A helical minibinder against a Reelin domain-containing protein from Sistotremastrum

The surface that the binder covered on this Reelin domain-containing protein from Sistotremastrum was made of several loops, part of a strand and a stretch of helix. It offered nonpolar side chains, exposed backbone groups and some acidic residues. All structures and binding effects described here were computed, and none was measured.

Target sequence: MFSKIFITFIAAVAVTAQGIESGTLTQYTTIPSSFTCGDASGDGPVIAVSPDMLEEFGCGHTVTVFFGTGASATSATATIGQLDTGITSLGNIKGPIILFTALGATGPGPISVTWEP

Starting binder, 93 residues: NLSSENYKEIISIIKTQFIKYDPPKKGETDDDVEKRINKFFNMFGVYSVAAEIAAKIDAAKSDAAKAALLALRDKIIDAAIENMKMYIEAQRQ

Folding the sequences together gives this model.
Amino acid sequence: MFSKIFITFIAAVAVTAQGIESGTLTQYTTIPSSFTCGDASGDGPVIAVSPDMLEEFGCGHTVTVFFGTGASATSATATIGQLDTGITSLGNIKGPIILFTALGATGPGPISVTWEP
Amino acid sequence: NLSSENYKEIISIIKTQFIKYDPPKKGETDDDVEKRINKFFNMFGVYSVAAEIAAKIDAAKSDAAKAALLALRDKIIDAAIENMKMYIEAQRQ
Repeated sequence: MFSKIFITFIAAVAVTAQGIESGTLTQYTTIPSSFTCGDASGDGPVIAVSPDMLEEFGCGHTVTVFFGTGASATSATATIGQLDTGITSLGNIKGPIILFTALGATGPGPISVTWEP
Repeated sequence: NLSSENYKEIISIIKTQFIKYDPPKKGETDDDVEKRINKFFNMFGVYSVAAEIAAKIDAAKSDAAKAALLALRDKIIDAAIENMKMYIEAQRQ
């Protein structure tokens, strides 16, 4: 009943849900009156992402951002909620100073991060 | 849990600074001011970050670990206040 279509559907869903992104975190330089996604109150500070990342994961999606490597590595949660058309590298994000501080870093960046959607 | 004194203290400090920096305008109700604060706290994850650091402080097992977490809390409060000022100034333009 589902054998041929079932395998294809599961594989497509798994591909869209995977991945660790790698890039830079920079601090917001301009604060709008509201973000693209509006009051996207997720489990952490709102980050800006590329158009492709916003299309893929959508408004309000919670991610984990990692800074550093080894025993000193830190992480913090963030929420996808802002579009930045100037972001051309898929792994690059922007965020508020509170996100930097939660990671044990200082603004304005760029700092190297990875993040898991 | 939700009654954490560390959490309540962090939230209270930042709300107090928000009201000091962006005081009630003529005709504004307490609800109007609270809505402005809640919008900022939601946009920049103040509730979530405060809850996380408060939970870590509450769970700390040693004086040294607790002291380090309290220092991080103070840095988080300072970062939230800096973010708040940027946000409020952007609204004024």

At the outset, the binder's second helix met target Ile31, Phe35 and Val46, its third lay against target Asp43 and Pro45, and its fourth ran from target Thr101 to Ser33. Each mutant carried one change in the binder and was compared with the parent sequence, meaning the best design up to that point.

Tyr87Ala, in the fourth helix, was predicted to bind more weakly and was not kept. Alanine still touched target Ile31, but binder Met43 lost contact with target Ser34, and binder Phe44 with target Phe35. The tyrosine ring may have helped position the second helix.

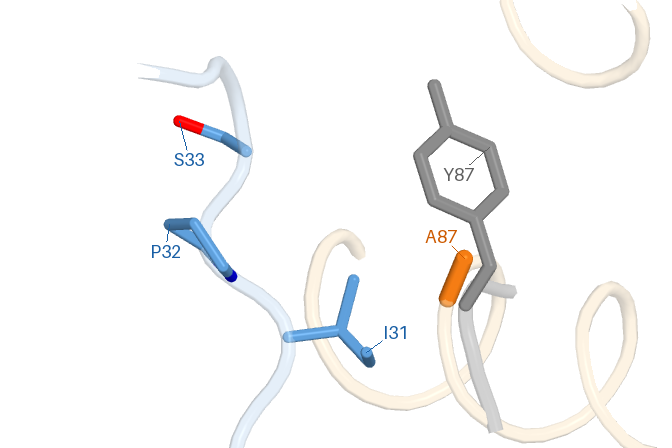
Tyr87Ala is shown near target Ile31, Pro32 and Ser33, with the old side chain gray, the new one orange and the target residues blue. Here and below, any dashes link polar atoms that lie close in one sampled model; only those that persist from model to model count as bonds in the text.

With Leu72His, the modelled interaction became much stronger, and this mutant became the parent sequence. Leucine, in the fourth helix, had only grazed target Thr101, whereas histidine formed a hydrogen bond to its backbone. A polar ring probably suited this exposed backbone better than a hydrocarbon could.

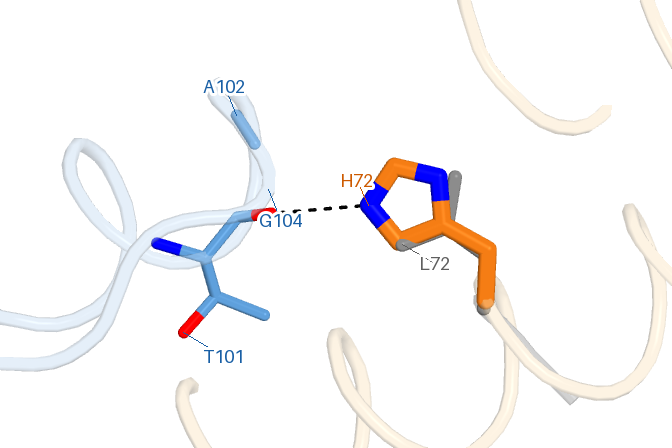
Leu72His is shown with target Thr101, Ala102 and Gly104.

Met43Glu, in the second helix, weakened the modelled interaction. Glutamate preserved the contact with target Phe35 and the backbone-to-backbone hydrogen bond with target Val46, but no longer touched target Ser34. Binder Lys39 also lost its contacts with target Ser33 and Asp39. A negative charge near that aspartate was plausibly unfavorable.

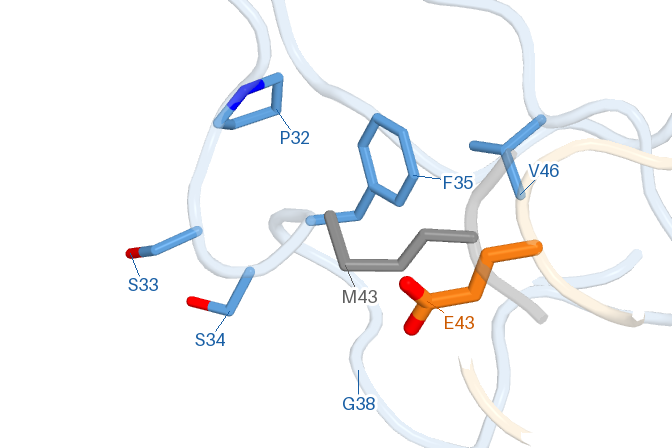
Met43Glu is shown with target residues including Ser34, Phe35 and Val46.

Ile76Thr was predicted to bind much more weakly. Isoleucine had scarcely reached target Thr101, and threonine rested against target Ile98. Along the same helix, binder His72 lost its hydrogen bond to the target backbone, so the smaller, polar residue may have cost most through its effect on that neighbor.

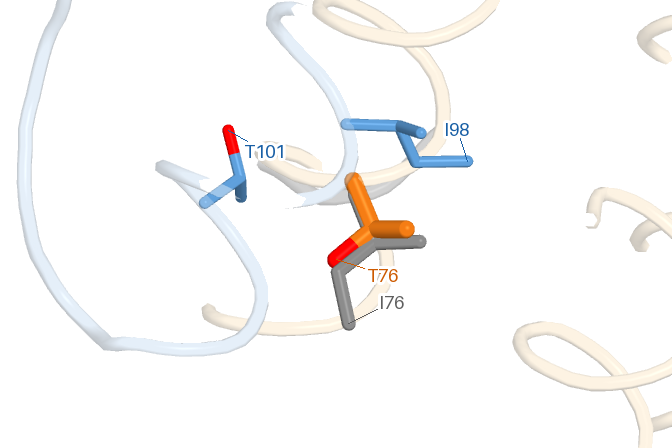
Ile76Thr is shown beside target Ile98 and Thr101.

His72Gln made the modelled interaction much weaker. Yet glutamine bonded to the backbone of both target Thr101 and Ala102, where histidine had bonded to Thr101 alone. The contacts did not explain the loss, though the shape and rigidity of the ring may have mattered.

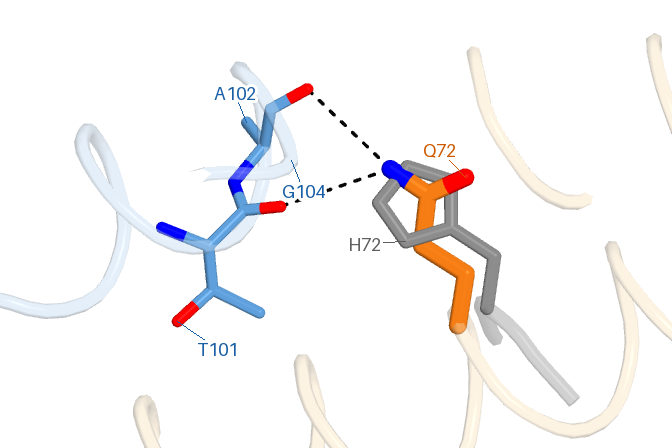
His72Gln is shown with target Thr101, Ala102 and Gly104.

Ser48Gly, in the third helix, left predicted binding about the same, and serine was retained. Contact with target Asp43 faded, while others appeared, including a hydrogen bond from binder Glu52 to target Thr77. The serine side chain seemed dispensable.

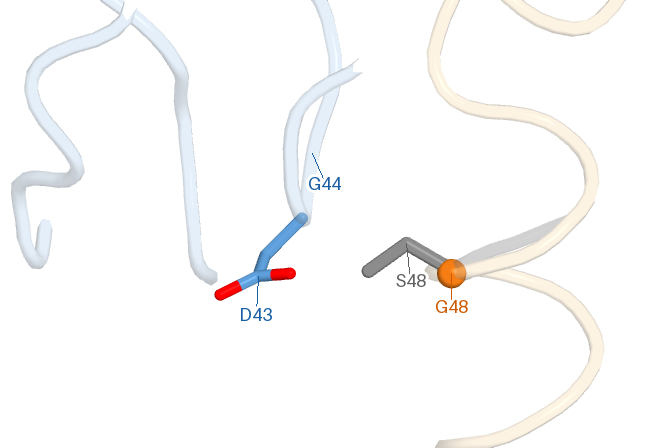
Ser48Gly is shown next to target Asp43 and Gly44.

The His72Lys mutant was predicted to bind more weakly. Lysine lay against target Ala102 and bonded to its backbone in place of that of target Thr101. As with glutamine, a flexible hydrogen-bond donor was apparently no substitute for histidine.

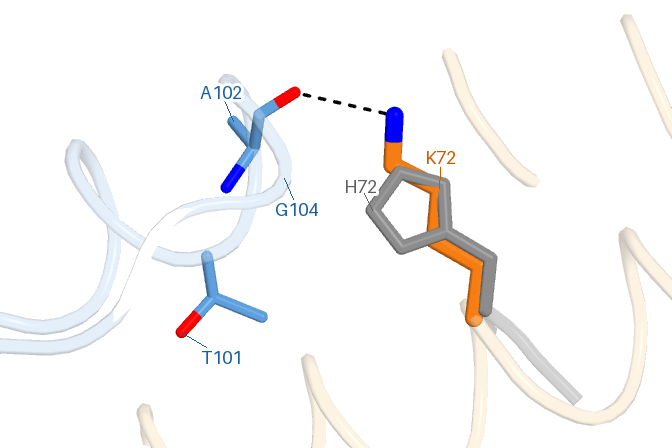
His72Lys is shown with target Thr101, Ala102 and Gly104.

For Ala79Phe, predicted binding was much weaker. Alanine had sat against Ile97 and Thr101 on the target's helix, and the mutant could not be placed on the target with confidence. Its contacts were therefore unknown, but a phenyl ring was probably too large for the space between the helices.

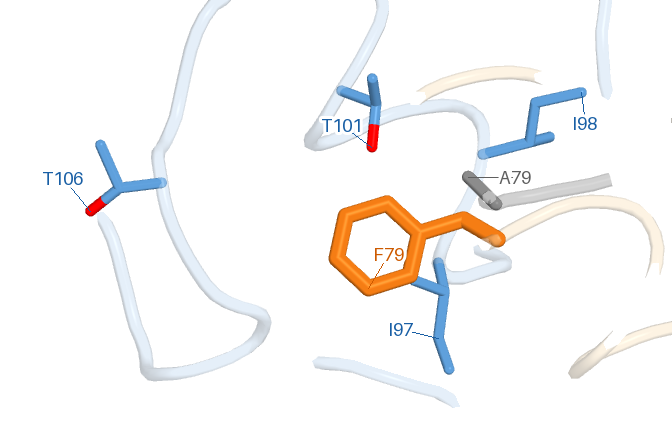
Ala79Phe is shown with target Ile97, Ile98, Thr101 and Thr106.

Phe44Gln greatly weakened the modelled interaction. From the second helix, phenylalanine had nestled among target Ile31, Phe35 and Pro96, which glutamine hardly reached. The backbone hydrogen bond between binder Met43 and target Val46 also disappeared, suggesting that the ring both filled a hydrophobic site and steadied the adjacent backbone.

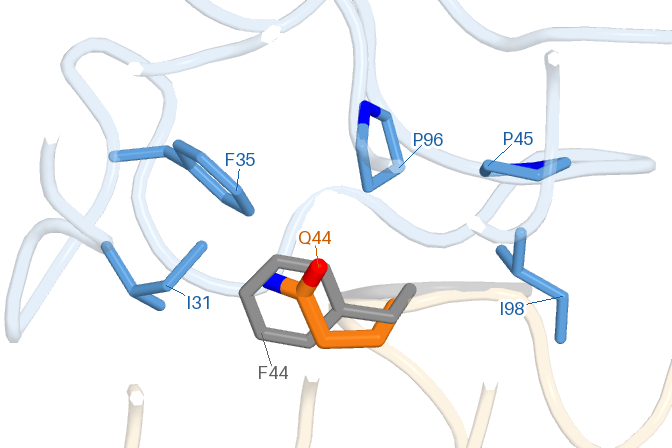
Phe44Gln is shown among target Ile31, Phe35, Pro45, Pro96 and Ile98.

Gln91Glu made little difference to predicted binding and was not adopted. Both side chains touched target Ser33 from near the binder's C terminus, where an amide and a carboxylate seemed equally acceptable.

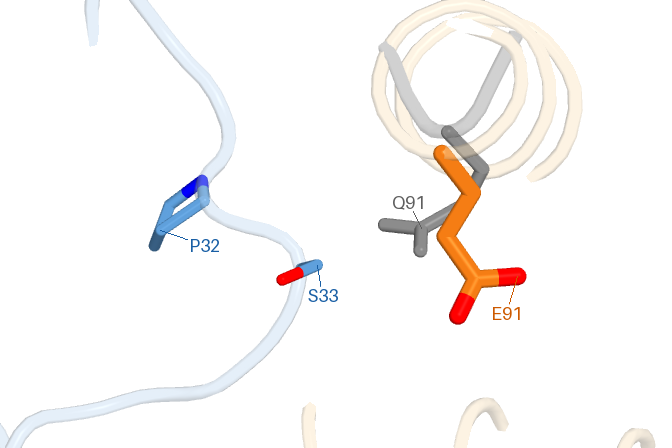
Gln91Glu is shown beside target Pro32 and Ser33.

Met43Lys was predicted to bind more tightly and joined Leu72His in the parent sequence. Lysine gave up target Ser34 but kept the contact with Phe35 and the backbone bond with Val46, and it added a salt bridge to target Asp39. Binder Lys39 meanwhile lost its contacts with target Ser33 and Asp39. Taken with the glutamate mutant, this suggested that a long side chain with a positive tip suited the acidic loop.

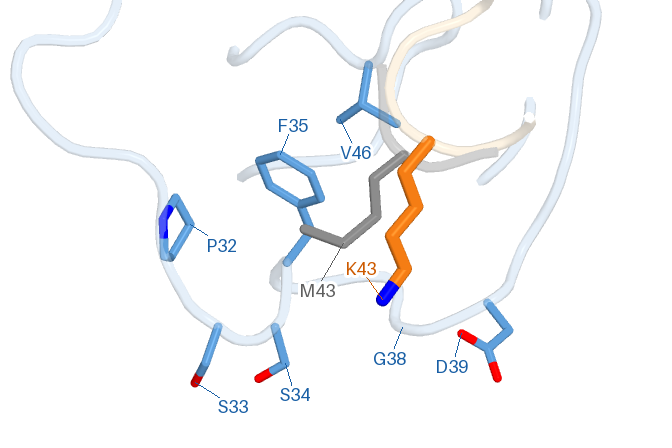
Met43Lys is shown with target residues including Phe35, Gly38, Asp39 and Val46.

With Ile76Leu, the modelled interaction got weaker. Isoleucine by now rested on target Thr101, and leucine touched both that residue and target Ala102. However, binder Val49 lost target Pro45 and Ala102, and binder Ser48 lost a hydrogen bond to target Thr77. Moving the side chain's branch point may have unsettled the third helix.

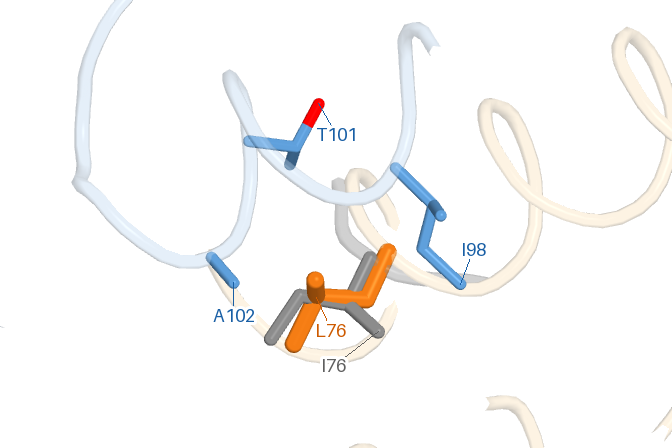
Ile76Leu is shown with target Ile98, Thr101 and Ala102.

Phe44Tyr was predicted to bind much more weakly. The ring still met target Ile31, Phe35 and Pro96, and tyrosine added a hydrogen bond to the backbone of target Pro32, so the local contacts did not account for the loss. Burying a hydroxyl in this nonpolar site may have cost more than the bond returned.

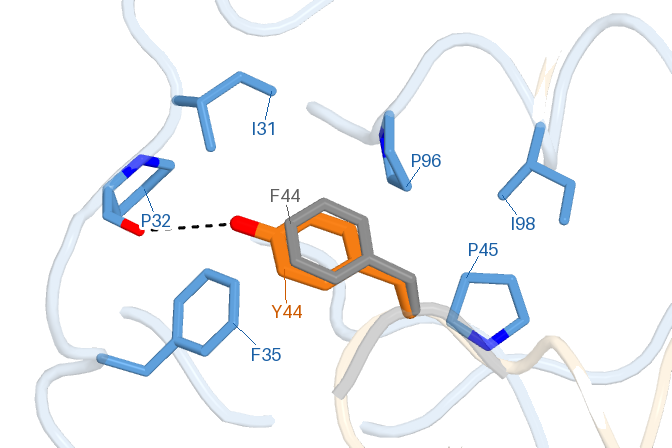
Phe44Tyr is shown among target residues including Ile31, Pro32, Phe35 and Pro96.

Met86Lys, in the fourth helix, made the modelled interaction much weaker. Lysine touched target Ile31 just as methionine had, and no change in contacts explained the result.

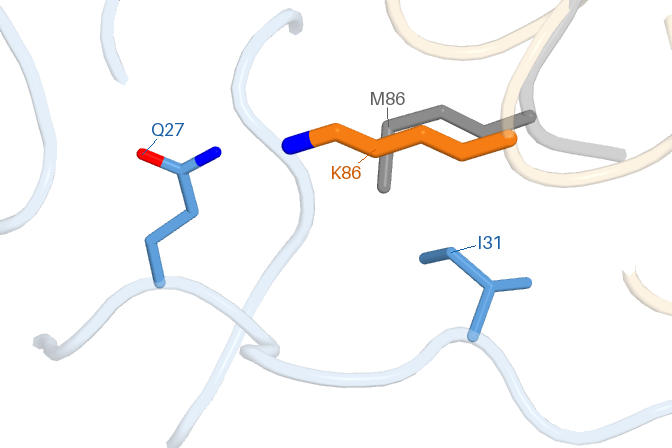
Met86Lys is shown with target Gln27 and Ile31.

Met86Glu strengthened the modelled interaction and was carried into the parent sequence. Glutamate also touched target Ile31. Binder Ser48 moved its hydrogen bond from target Thr77 to the backbone of target Asp43, and binder Lys43 lost its salt bridge. The opposite effects of lysine and glutamate suggested a preference for negative charge at position 86, although the contacts revealed no charged partner.

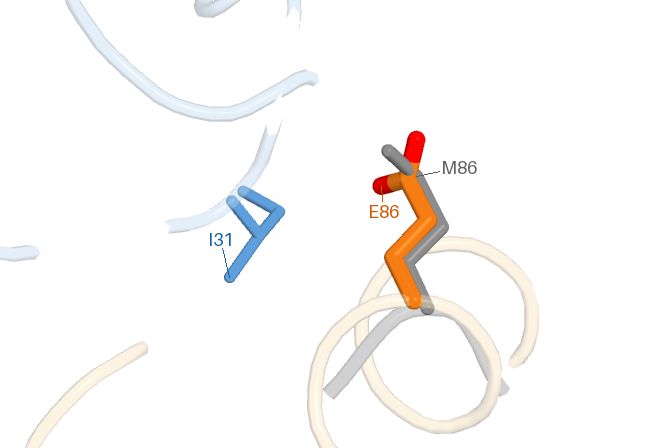
Met86Glu is shown beside target Ile31.

After Lys39Asn, predicted binding was essentially unchanged, and the parent sequence stood. Either residue only brushed target Asp39. Binder Lys43 regained its salt bridge to that aspartate but lost a hydrogen bond to the backbone of target Gly38, perhaps an even exchange.

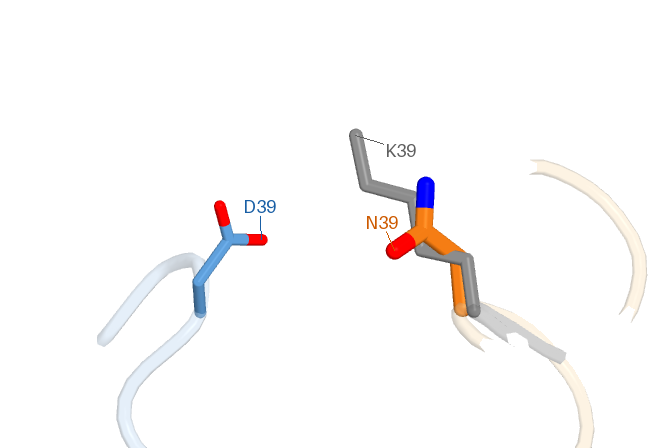
Binder mutation Lys39Asn is shown near target Asp39.

Lys75Glu was predicted to bind about as tightly as the parent sequence and was not kept. Neither side chain made much contact with target Thr101, which may be why the charge reversal was tolerated. The salt bridge from binder Lys43 to target Asp39 and the bond from binder Ser48 to target Thr77 returned without evident benefit.

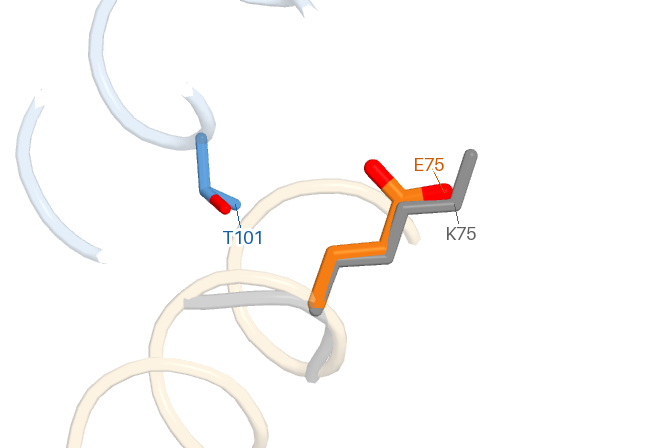
Lys75Glu is shown near target Thr101.

Ala79Gly left the modelled interaction about as strong as before, and alanine stayed. Removing the methyl group loosened contact with target Ile97, Ile98 and Thr101. Binder Lys43 traded hydrogen bonds to the backbone of target Gly38 and Val46 for ones to target Pro32 and Ser33, which may have compensated.

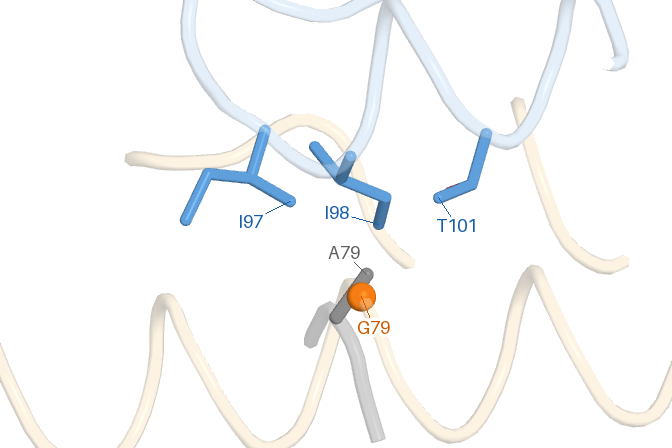
Ala79Gly is shown with target Ile97, Ile98 and Thr101.

The best design was Met43Lys/Leu72His/Met86Glu. It was predicted to bind much more tightly than the starting binder, and its interface was modelled with confidence.

Final sequence: NLSSENYKEIISIIKTQFIKYDPPKKGETDDDVEKRINKFFNKFGVYSVAAEIAAKIDAAKSDAAKAALLAHRDKIIDAAIENMKEYIEAQRQ

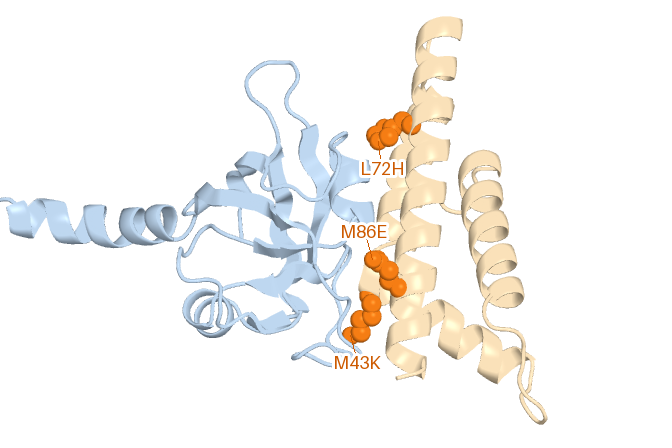
The final complex is shown with the target pale blue, the binder pale orange and the side chains of Met43Lys/Leu72His/Met86Glu as orange spheres.

The predictions favored a binder with a closely fitted nonpolar center. Binder Phe44 filled the site formed by target Ile31, Phe35 and Pro96, while binder Val49, Ile76 and a small residue at 79 lay against the target's helix. Around that center, they favored histidine at binder position 72 for the backbone of target Thr101, lysine at 43 beside the acidic loop, and glutamate at 86 and tyrosine at 87 near target Ile31. Binder positions 39, 48, 75 and 91 tolerated the substitutions tried.

The predictions disfavored polar groups at binder position 44, bulk at 79, threonine or leucine at 76, and leucine, glutamine or lysine at 72, as well as glutamate at 43, lysine at 86 and alanine at 87. An added hydrogen bond or salt bridge did not reliably tighten predicted binding, which seemed to depend more on matching each side chain's shape and polarity to its site.